Scientist: The target is a RidA family protein from Actinomycetes: MTLPFSTYRRAGNLVFLSGDVGFDKNGELVAGGLAAETTQTLANIDTKLQDLGLGLADVVSLTCYVTDITDKATMDGAYLEAFQGLPLPTRTTIEVSALPAGLSLEITAVAFDTGR

The starting antibody Fv, numbered sequentially along each chain, is: VH: EVQLVESGGGLVQPGRSLRLSCAASGFTFSSQLMHWVRQAPGKGLEWVSGINHKGNVADYADSVKGRFTISRDNAKNSLYLQMNSLRAEDTALYYCAKLPLFTYWGGHSSAYWGQGTLVTVSS VL: DIQMTQSPSSLSASVGDRVTITCRASQSIYSGLNWFQHKPGKAPKLLIYGASSLKSGVPSRFSGSGSGTDFTLTISSLQPEDFATYYCQQSDWTIIRTFGQGTKLEIK

Folding the sequences together gives this model.
Amino acid sequence: MTLPFSTYRRAGNLVFLSGDVGFDKNGELVAGGLAAETTQTLANIDTKLQDLGLGLADVVSLTCYVTDITDKATMDGAYLEAFQGLPLPTRTTIEVSALPAGLSLEITAVAFDTGR
Amino acid sequence: EVQLVESGGGLVQPGRSLRLSCAASGFTFSSQLMHWVRQAPGKGLEWVSGINHKGNVADYADSVKGRFTISRDNAKNSLYLQMNSLRAEDTALYYCAKLPLFTYWGGHSSAYWGQGTLVTVSS
Amino acid sequence: DIQMTQSPSSLSASVGDRVTITCRASQSIYSGLNWFQHKPGKAPKLLIYGASSLKSGVPSRFSGSGSGTDFTLTISSLQPEDFATYYCQQSDWTIIRTFGQGTKLEIK
């Protein structure tokens, strides 16, 4: 058993995703600071949802974990750009003392599958 | 071409201090976790310390905690190791390194090492 | 902190032999285990990452297996250039990157 958790789980029409971070396709943290990290994190979430026939428009709730809350406006700008033209989910942003691998941002998502 | 160039090694007496530097080029230094790894004469590789991309999270091997401080200056593409209260057992070749990162989000296989800078702690 | 124990600490073998080196973590590191080859005067070279993934350009005679706490590096048919010291190195959820003590592989 490689990981002690699932990438996603369905509960009725809800899809719960494990947290994601600003790694590119090569597993490297993207350059450009928190703005670029936010953009890439949401793109990674969107990619996982597309594997399920869903997308960012189907996200109903986000929880954002940051290690520096004073940088929240930077995250907000990239977040709003990623959701441009889409319904906004509920969102909570929390400062934490640390994230895995010394990272600055992690985002978890819950999506709703409307049955398309 | 990726390069990591260490400097600042030398001969010092026990109880004294040294500061090592590492100049990085050929990759986006400011987005990478960076590490110091040492090898004492006739011994294996020992991880000494690591620091995150922003420089605000760091950790240390137990053998150096409280004596060594890792830092970085992303504007200068430079990594540092401040070594205080040096002991004979700190004698080693010190490498600046980028090491593989492997997490459930993914990982990378990139690993880069400098040539090392020799620190000798002797009376 | 996670401790990494390699076995054996040294090994004598002949060209053509199959060689197995083991590494045990003091707690589960899932698949976060890398293998390095180190020759005197050279930088360490990554062979295997993520327990079993072969680094591009590394010969296919090298393979890795295991997960959790127990890991193995295998060289299926030893070549003259494979005489070196081999290290396992953990990569867990932290910044810490602990090495095993090394396995010196010598020509018989």

All structures and binding outcomes here are computed, not measured.

The first step makes H:L33F in the heavy chain and L:W93V in the light. H:L33 grazes the target's A101, while L:W93 rests on P100 and shares a backbone hydrogen bond with A101. Is the pair tolerated without loss of affinity?

Colleague: No, predicted affinity falls sharply. No reliable pose emerges to explain why, and the starting design remains the parent.

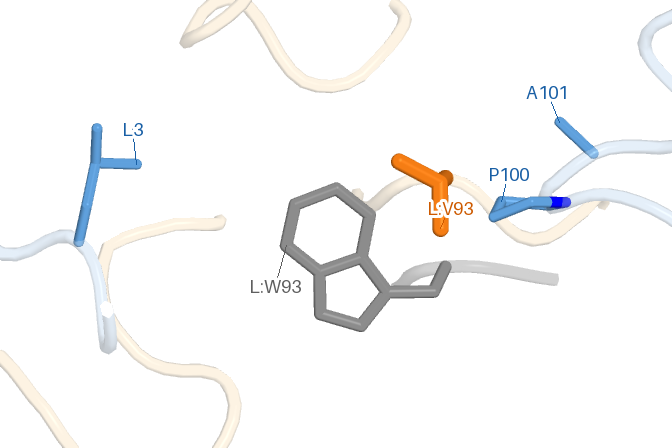
L:W93V near P100 and A101, with the old side chain gray, the new one orange and target residues, always unprefixed, blue. Here and below, any dashes link polar atoms that lie close in one sampled model; only those that persist from model to model count as bonds in the text.

Scientist: Next, H:L33F comes with H:H53N. The histidine lies against L29 and L103 and hydrogen-bonds to S104. Does the antibody bind more or less avidly?

Colleague: Far less avidly, the predictions suggest. The complex is too uncertain to blame either change, and both are dropped.

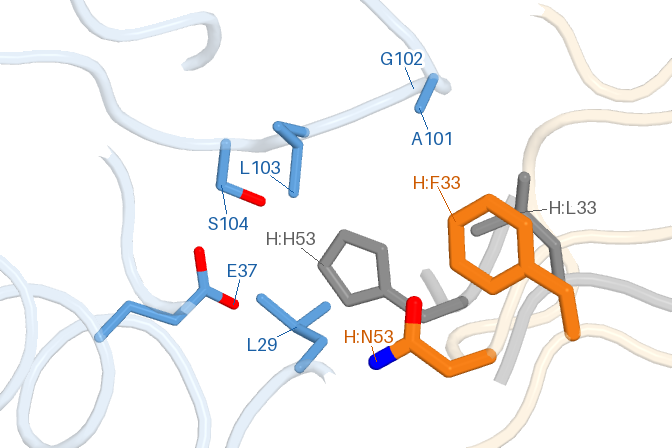
H:H53N and H:L33F among L29, E37 and A101 to S104.

Scientist: H:G107 brushes N26 and G27, and L:T94 brushes A101. Do H:G107D and L:T94N hurt binding?

Colleague: Yes, predicted binding suffers badly, and no dependable pose shows what the new side chains do. The parent stays.

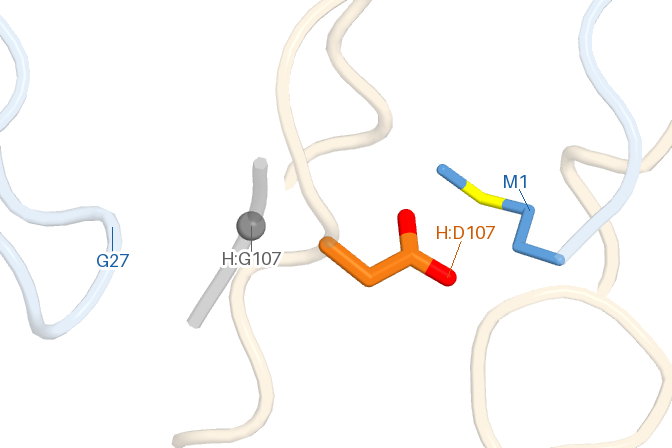
H:G107D with M1 and G27.

Scientist: Is H:G107D tolerated alongside H:S110Y, which replaces a serine hydrogen-bonded to E28?

Colleague: No, much of the computed affinity is lost, again without a clear pose. Aspartate may be unwelcome near acidic E28, or the loop may need glycine's flexibility, but neither step isolates it.

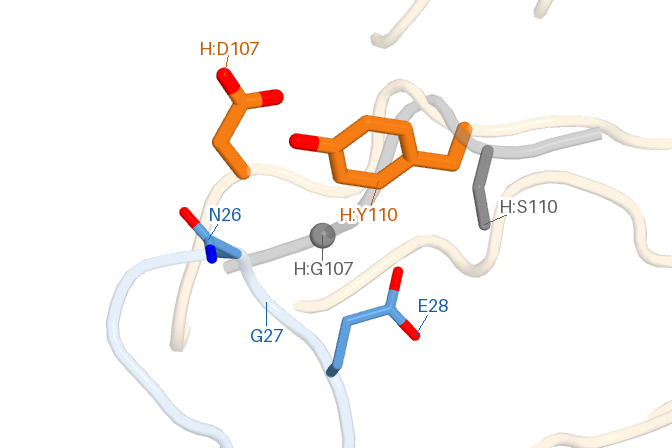
H:G107D and H:S110Y beside N26, G27 and E28.

Scientist: H:S31 touches L29 and hydrogen-bonds to its backbone; H:Y104 lies on L3 and F5 and hydrogen-bonds to E106. After H:S31Y and H:Y104F, is binding tighter or weaker?

Colleague: Much weaker in the prediction, so neither is kept. Phenylalanine lacks tyrosine's hydrogen-bonding hydroxyl, but with the pose unresolved, that explanation is a guess.

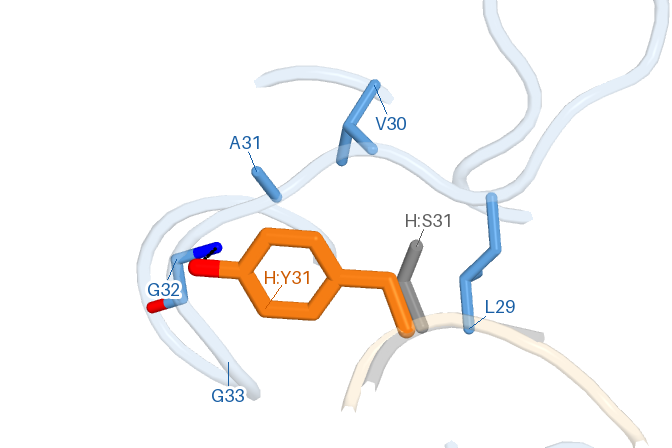
H:S31Y beside the target's L29 to G33 stretch.

Scientist: Do H:L33N, beside A101, and H:H53Y, replacing the histidine that meets L29, L103 and S104, hurt binding?

Colleague: Yes, modelled binding is far worse. The antibody cannot be placed reliably, so the cause stays open and the parent stands.

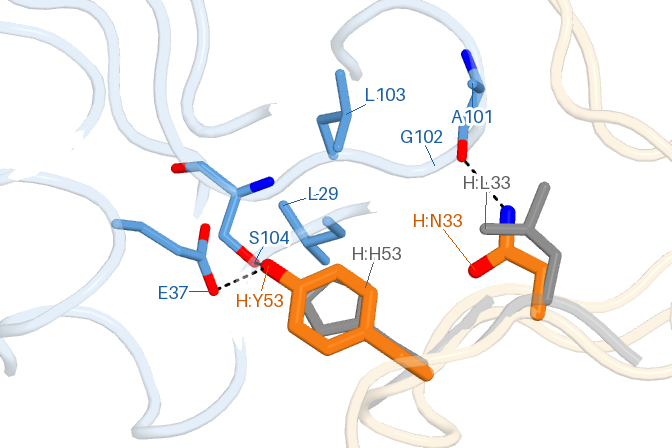
H:H53Y and H:L33N near L29, E37, A101 and L103.

Scientist: H:L101 sits against F23, and L:Y30 against P4. Does affinity survive H:L101P with L:Y30R?

Colleague: No, it is predicted to drop steeply, with no trustworthy pose. Proline restricts the backbone and might distort CDR-H3, though the arginine could also be responsible.

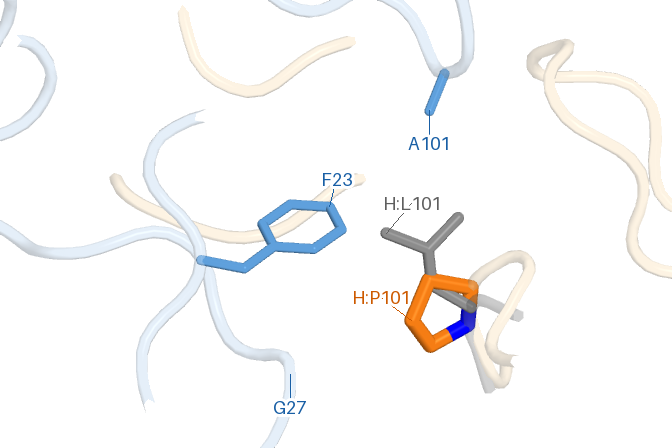
H:L101P laid onto the parent's pose, with F23, G27 and A101.

Scientist: H:K54 in CDR-H2 skims D71 and S104, while H:H108 in CDR-H3 rests on G27 and E28. After H:K54L and H:H108N, does the antibody bind more or less avidly?

Colleague: More avidly, by prediction, and this becomes the parent. H:L54 settles against S104, and H:N108 hydrogen-bonds to E28. Elsewhere, H:H53 gains a hydrogen bond to E37 and H:N56 one to T67, which H:V57 now touches. The H:S31 bond to L29 disappears, as do E28's bond with H:Q32 and salt bridge with H:K98. A broader CDR-H2 contact may outweigh those losses, but neither change can take sole credit.

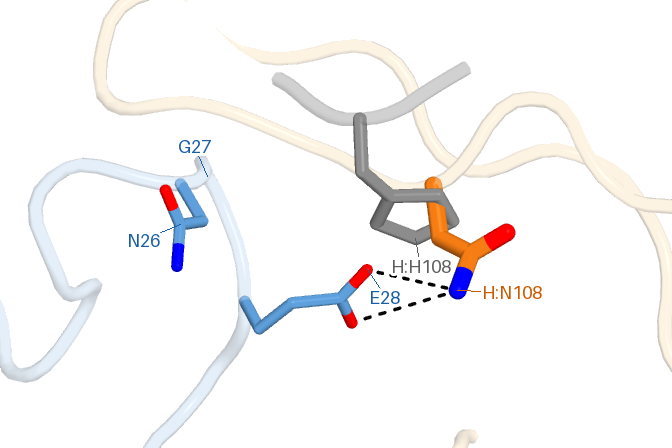
H:H108N beside N26, G27 and E28.

Scientist: H:W105 hydrogen-bonds to the G19 backbone and nestles among G19, D20, V21, F23, P100, L103 and E106. L:S31 hardly reaches M1. Do H:W105M and L:S31I hurt binding?

Colleague: Yes, predicted binding weakens, and the parent stays. Methionine keeps only V21, P100 and E106, while L:I31 leans on M1. Hydrogen bonds return at H:S31 and H:Q32, and L:Y30 gains one to the T2 backbone, but the T67 contacts go. Methionine probably cannot replace the broad indole, which both fills space and donates a hydrogen bond.

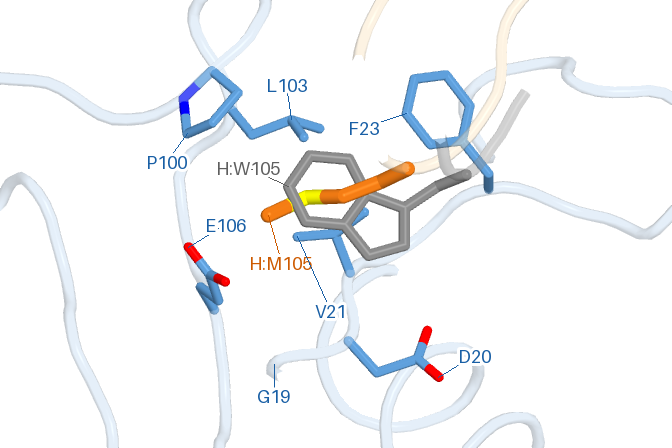
H:W105M among G19, D20, V21, F23, P100, L103 and E106.

Scientist: In the parent, H:S31 only grazes L29 and V30, and H:L33 grazes A101. Are H:S31G and H:L33S tolerated?

Colleague: No, computed affinity plunges and no convincing pose remains. Such light contacts do not explain the loss; perhaps these residues also support the antibody's own loops.

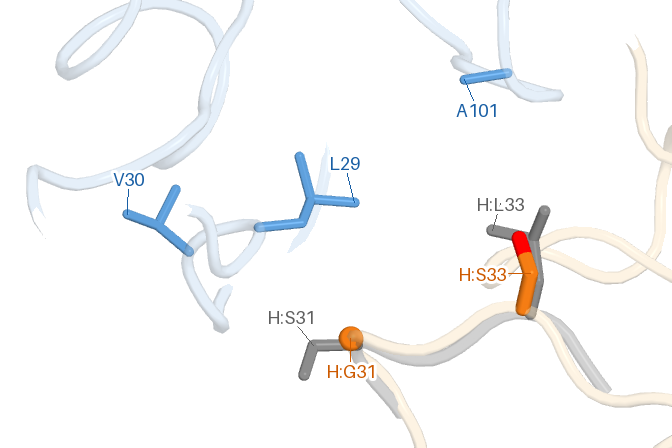
H:S31G and H:L33S with L29, V30 and A101.

Scientist: H:S31K replaces that same serine, and H:N56Y replaces the asparagine bonded to T67. Is binding stronger or weaker?

Colleague: Far weaker, as modelled, so both are discarded. Yet H:K31 hydrogen-bonds to the L29 backbone and touches A31, while H:Y56 meets D68 and S104 and hydrogen-bonds to D71. H:N52 gains a bond to S104, and H:L54 shifts from S104 to G33. Losing the T67 bond may matter, but the contacts do not account for so large a drop.

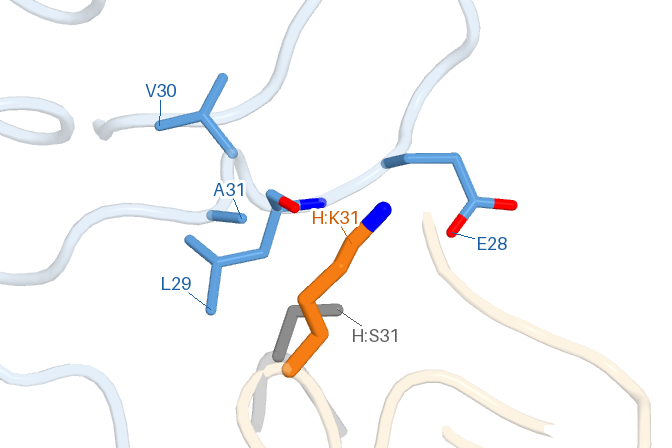
H:S31K beside E28, L29, V30 and A31.

Scientist: H:F102 has no lasting target contact, and H:N108 hydrogen-bonds to E28. Do H:F102Y and H:N108L harm binding?

Colleague: Yes, expected binding falls below the parent's. H:Y102 reaches M1, H:T103 meets F23, and H:L108 forms a backbone hydrogen bond with N26. However, leucine's side chain cannot hydrogen-bond to E28, and H:W105 loses its packing against P100 and E106. Those losses plausibly outweigh the gains.

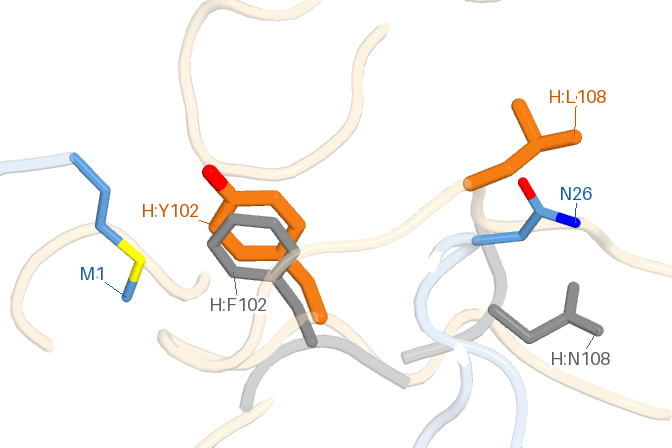
H:N108L and H:F102Y near M1 and N26, with the parent laid onto the new pose.

Scientist: H:L33F and H:H53N now return on the current parent, where H:L33 brushes A101 and H:H53 contacts L29, L103 and E37, hydrogen-bonding to the last. Are they tolerated without loss of affinity?

Colleague: Yes, and predicted affinity even improves, making this the parent. H:F33 covers G102 and L103, while H:N53 keeps L29 and the E37 bond. H:L54 adds G33 and L34, and H:N52 bonds to S104, although it and L:I95 stop packing against G102. The ring may take over at L103 as the smaller asparagine withdraws. Since this pair fares so poorly on the starting design, its benefit appears to depend on H:K54L, H:H108N or both.

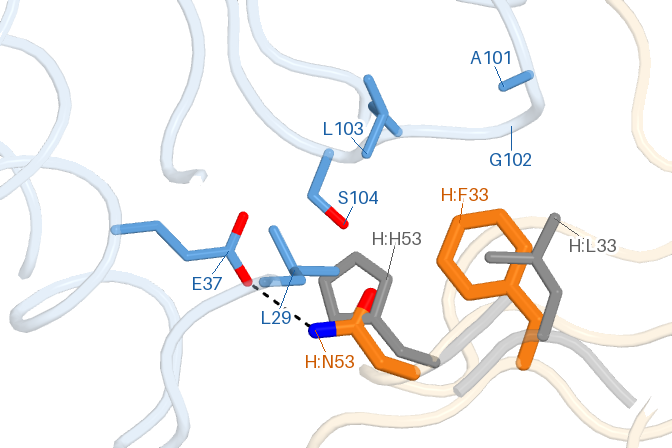
H:H53N and H:L33F among L29, E37 and A101 to S104.

Scientist: H:S30 just reaches A31, and L:W93 still rests on P100 and bonds to A101. After H:S30E and L:W93V, does the antibody bind more or less avidly?

Colleague: More avidly, the predictions say, and both carry forward. H:E30 lies against A31, with no salt bridge evident. L:V93 gives up P100 but keeps the backbone bond to A101, which needs no large ring. These contacts do not reveal which change helps.

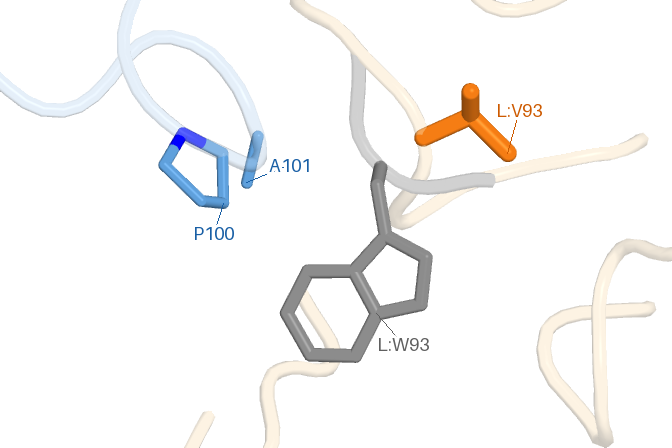
L:W93V beside P100 and A101.

Scientist: H:L101 still sits against F23, while L:Y30 now has no stable target contact. Do H:L101M and L:Y30R hurt binding?

Colleague: Yes, predicted binding is far poorer, with no credible pose. Leucine's branched shape may suit F23, but both its replacements come with L:Y30R, so the effects cannot be separated.

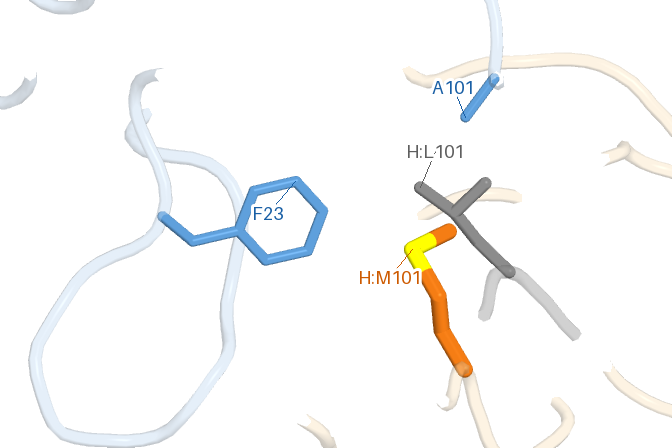
H:L101M with F23 and A101.

Scientist: Which design is best overall?

Colleague: The last parent, carrying H:S30E, H:L33F, H:H53N, H:K54L, H:H108N and L:W93V. It has a confidently modelled interface and is predicted to bind far better than the start. Its sequence is: VH: EVQLVESGGGLVQPGRSLRLSCAASGFTFESQFMHWVRQAPGKGLEWVSGINNLGNVADYADSVKGRFTISRDNAKNSLYLQMNSLRAEDTALYYCAKLPLFTYWGGNSSAYWGQGTLVTVSS VL: DIQMTQSPSSLSASVGDRVTITCRASQSIYSGLNWFQHKPGKAPKLLIYGASSLKSGVPSRFSGSGSGTDFTLTISSLQPEDFATYYCQQSDVTIIRTFGQGTKLEIK

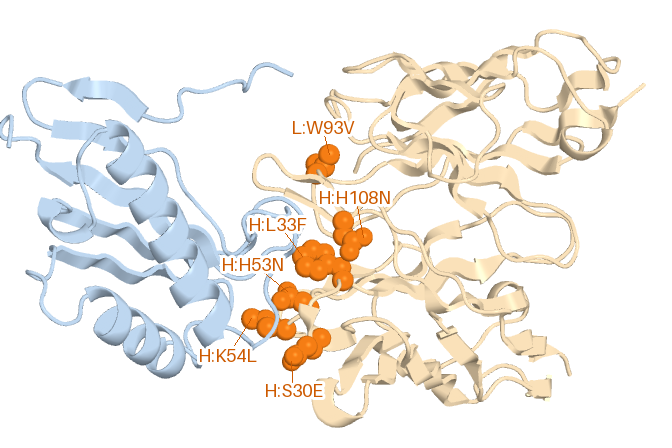
The final complex, with the target pale blue, the antibody pale orange and side chains that differ from the start as orange spheres.

Scientist: What does this target want from a binder?

Colleague: The predictions favor a hydrophobic CDR-H3 centre: tryptophan at H:105 reaching G19, F23 and L103, leucine at H:101 on F23, and tyrosine at H:104 on L3 and F5. Nearby, they favor glycine at H:107, bonded backbone to backbone with G27, and asparagine at H:108 for E28.

In CDR-H2, small polar side chains supply hydrogen bonds: H:N52 to G102 and S104, H:N53 to E37, and H:N56 to T67 and S104. Nonpolar H:L54 and H:V57 add packing, and in this setting phenylalanine at H:33 suits G102 and L103. At L:93, valine suffices in the final design to keep the A101 backbone bond.

The predictions argue against shrinking H:W105, replacing H:L101, or introducing H:G107D, H:N108L, H:N56Y or L:Y30R, and against tyrosine, glycine or lysine at H:31. Each warning comes from paired changes, however, and may not hold on a different parent.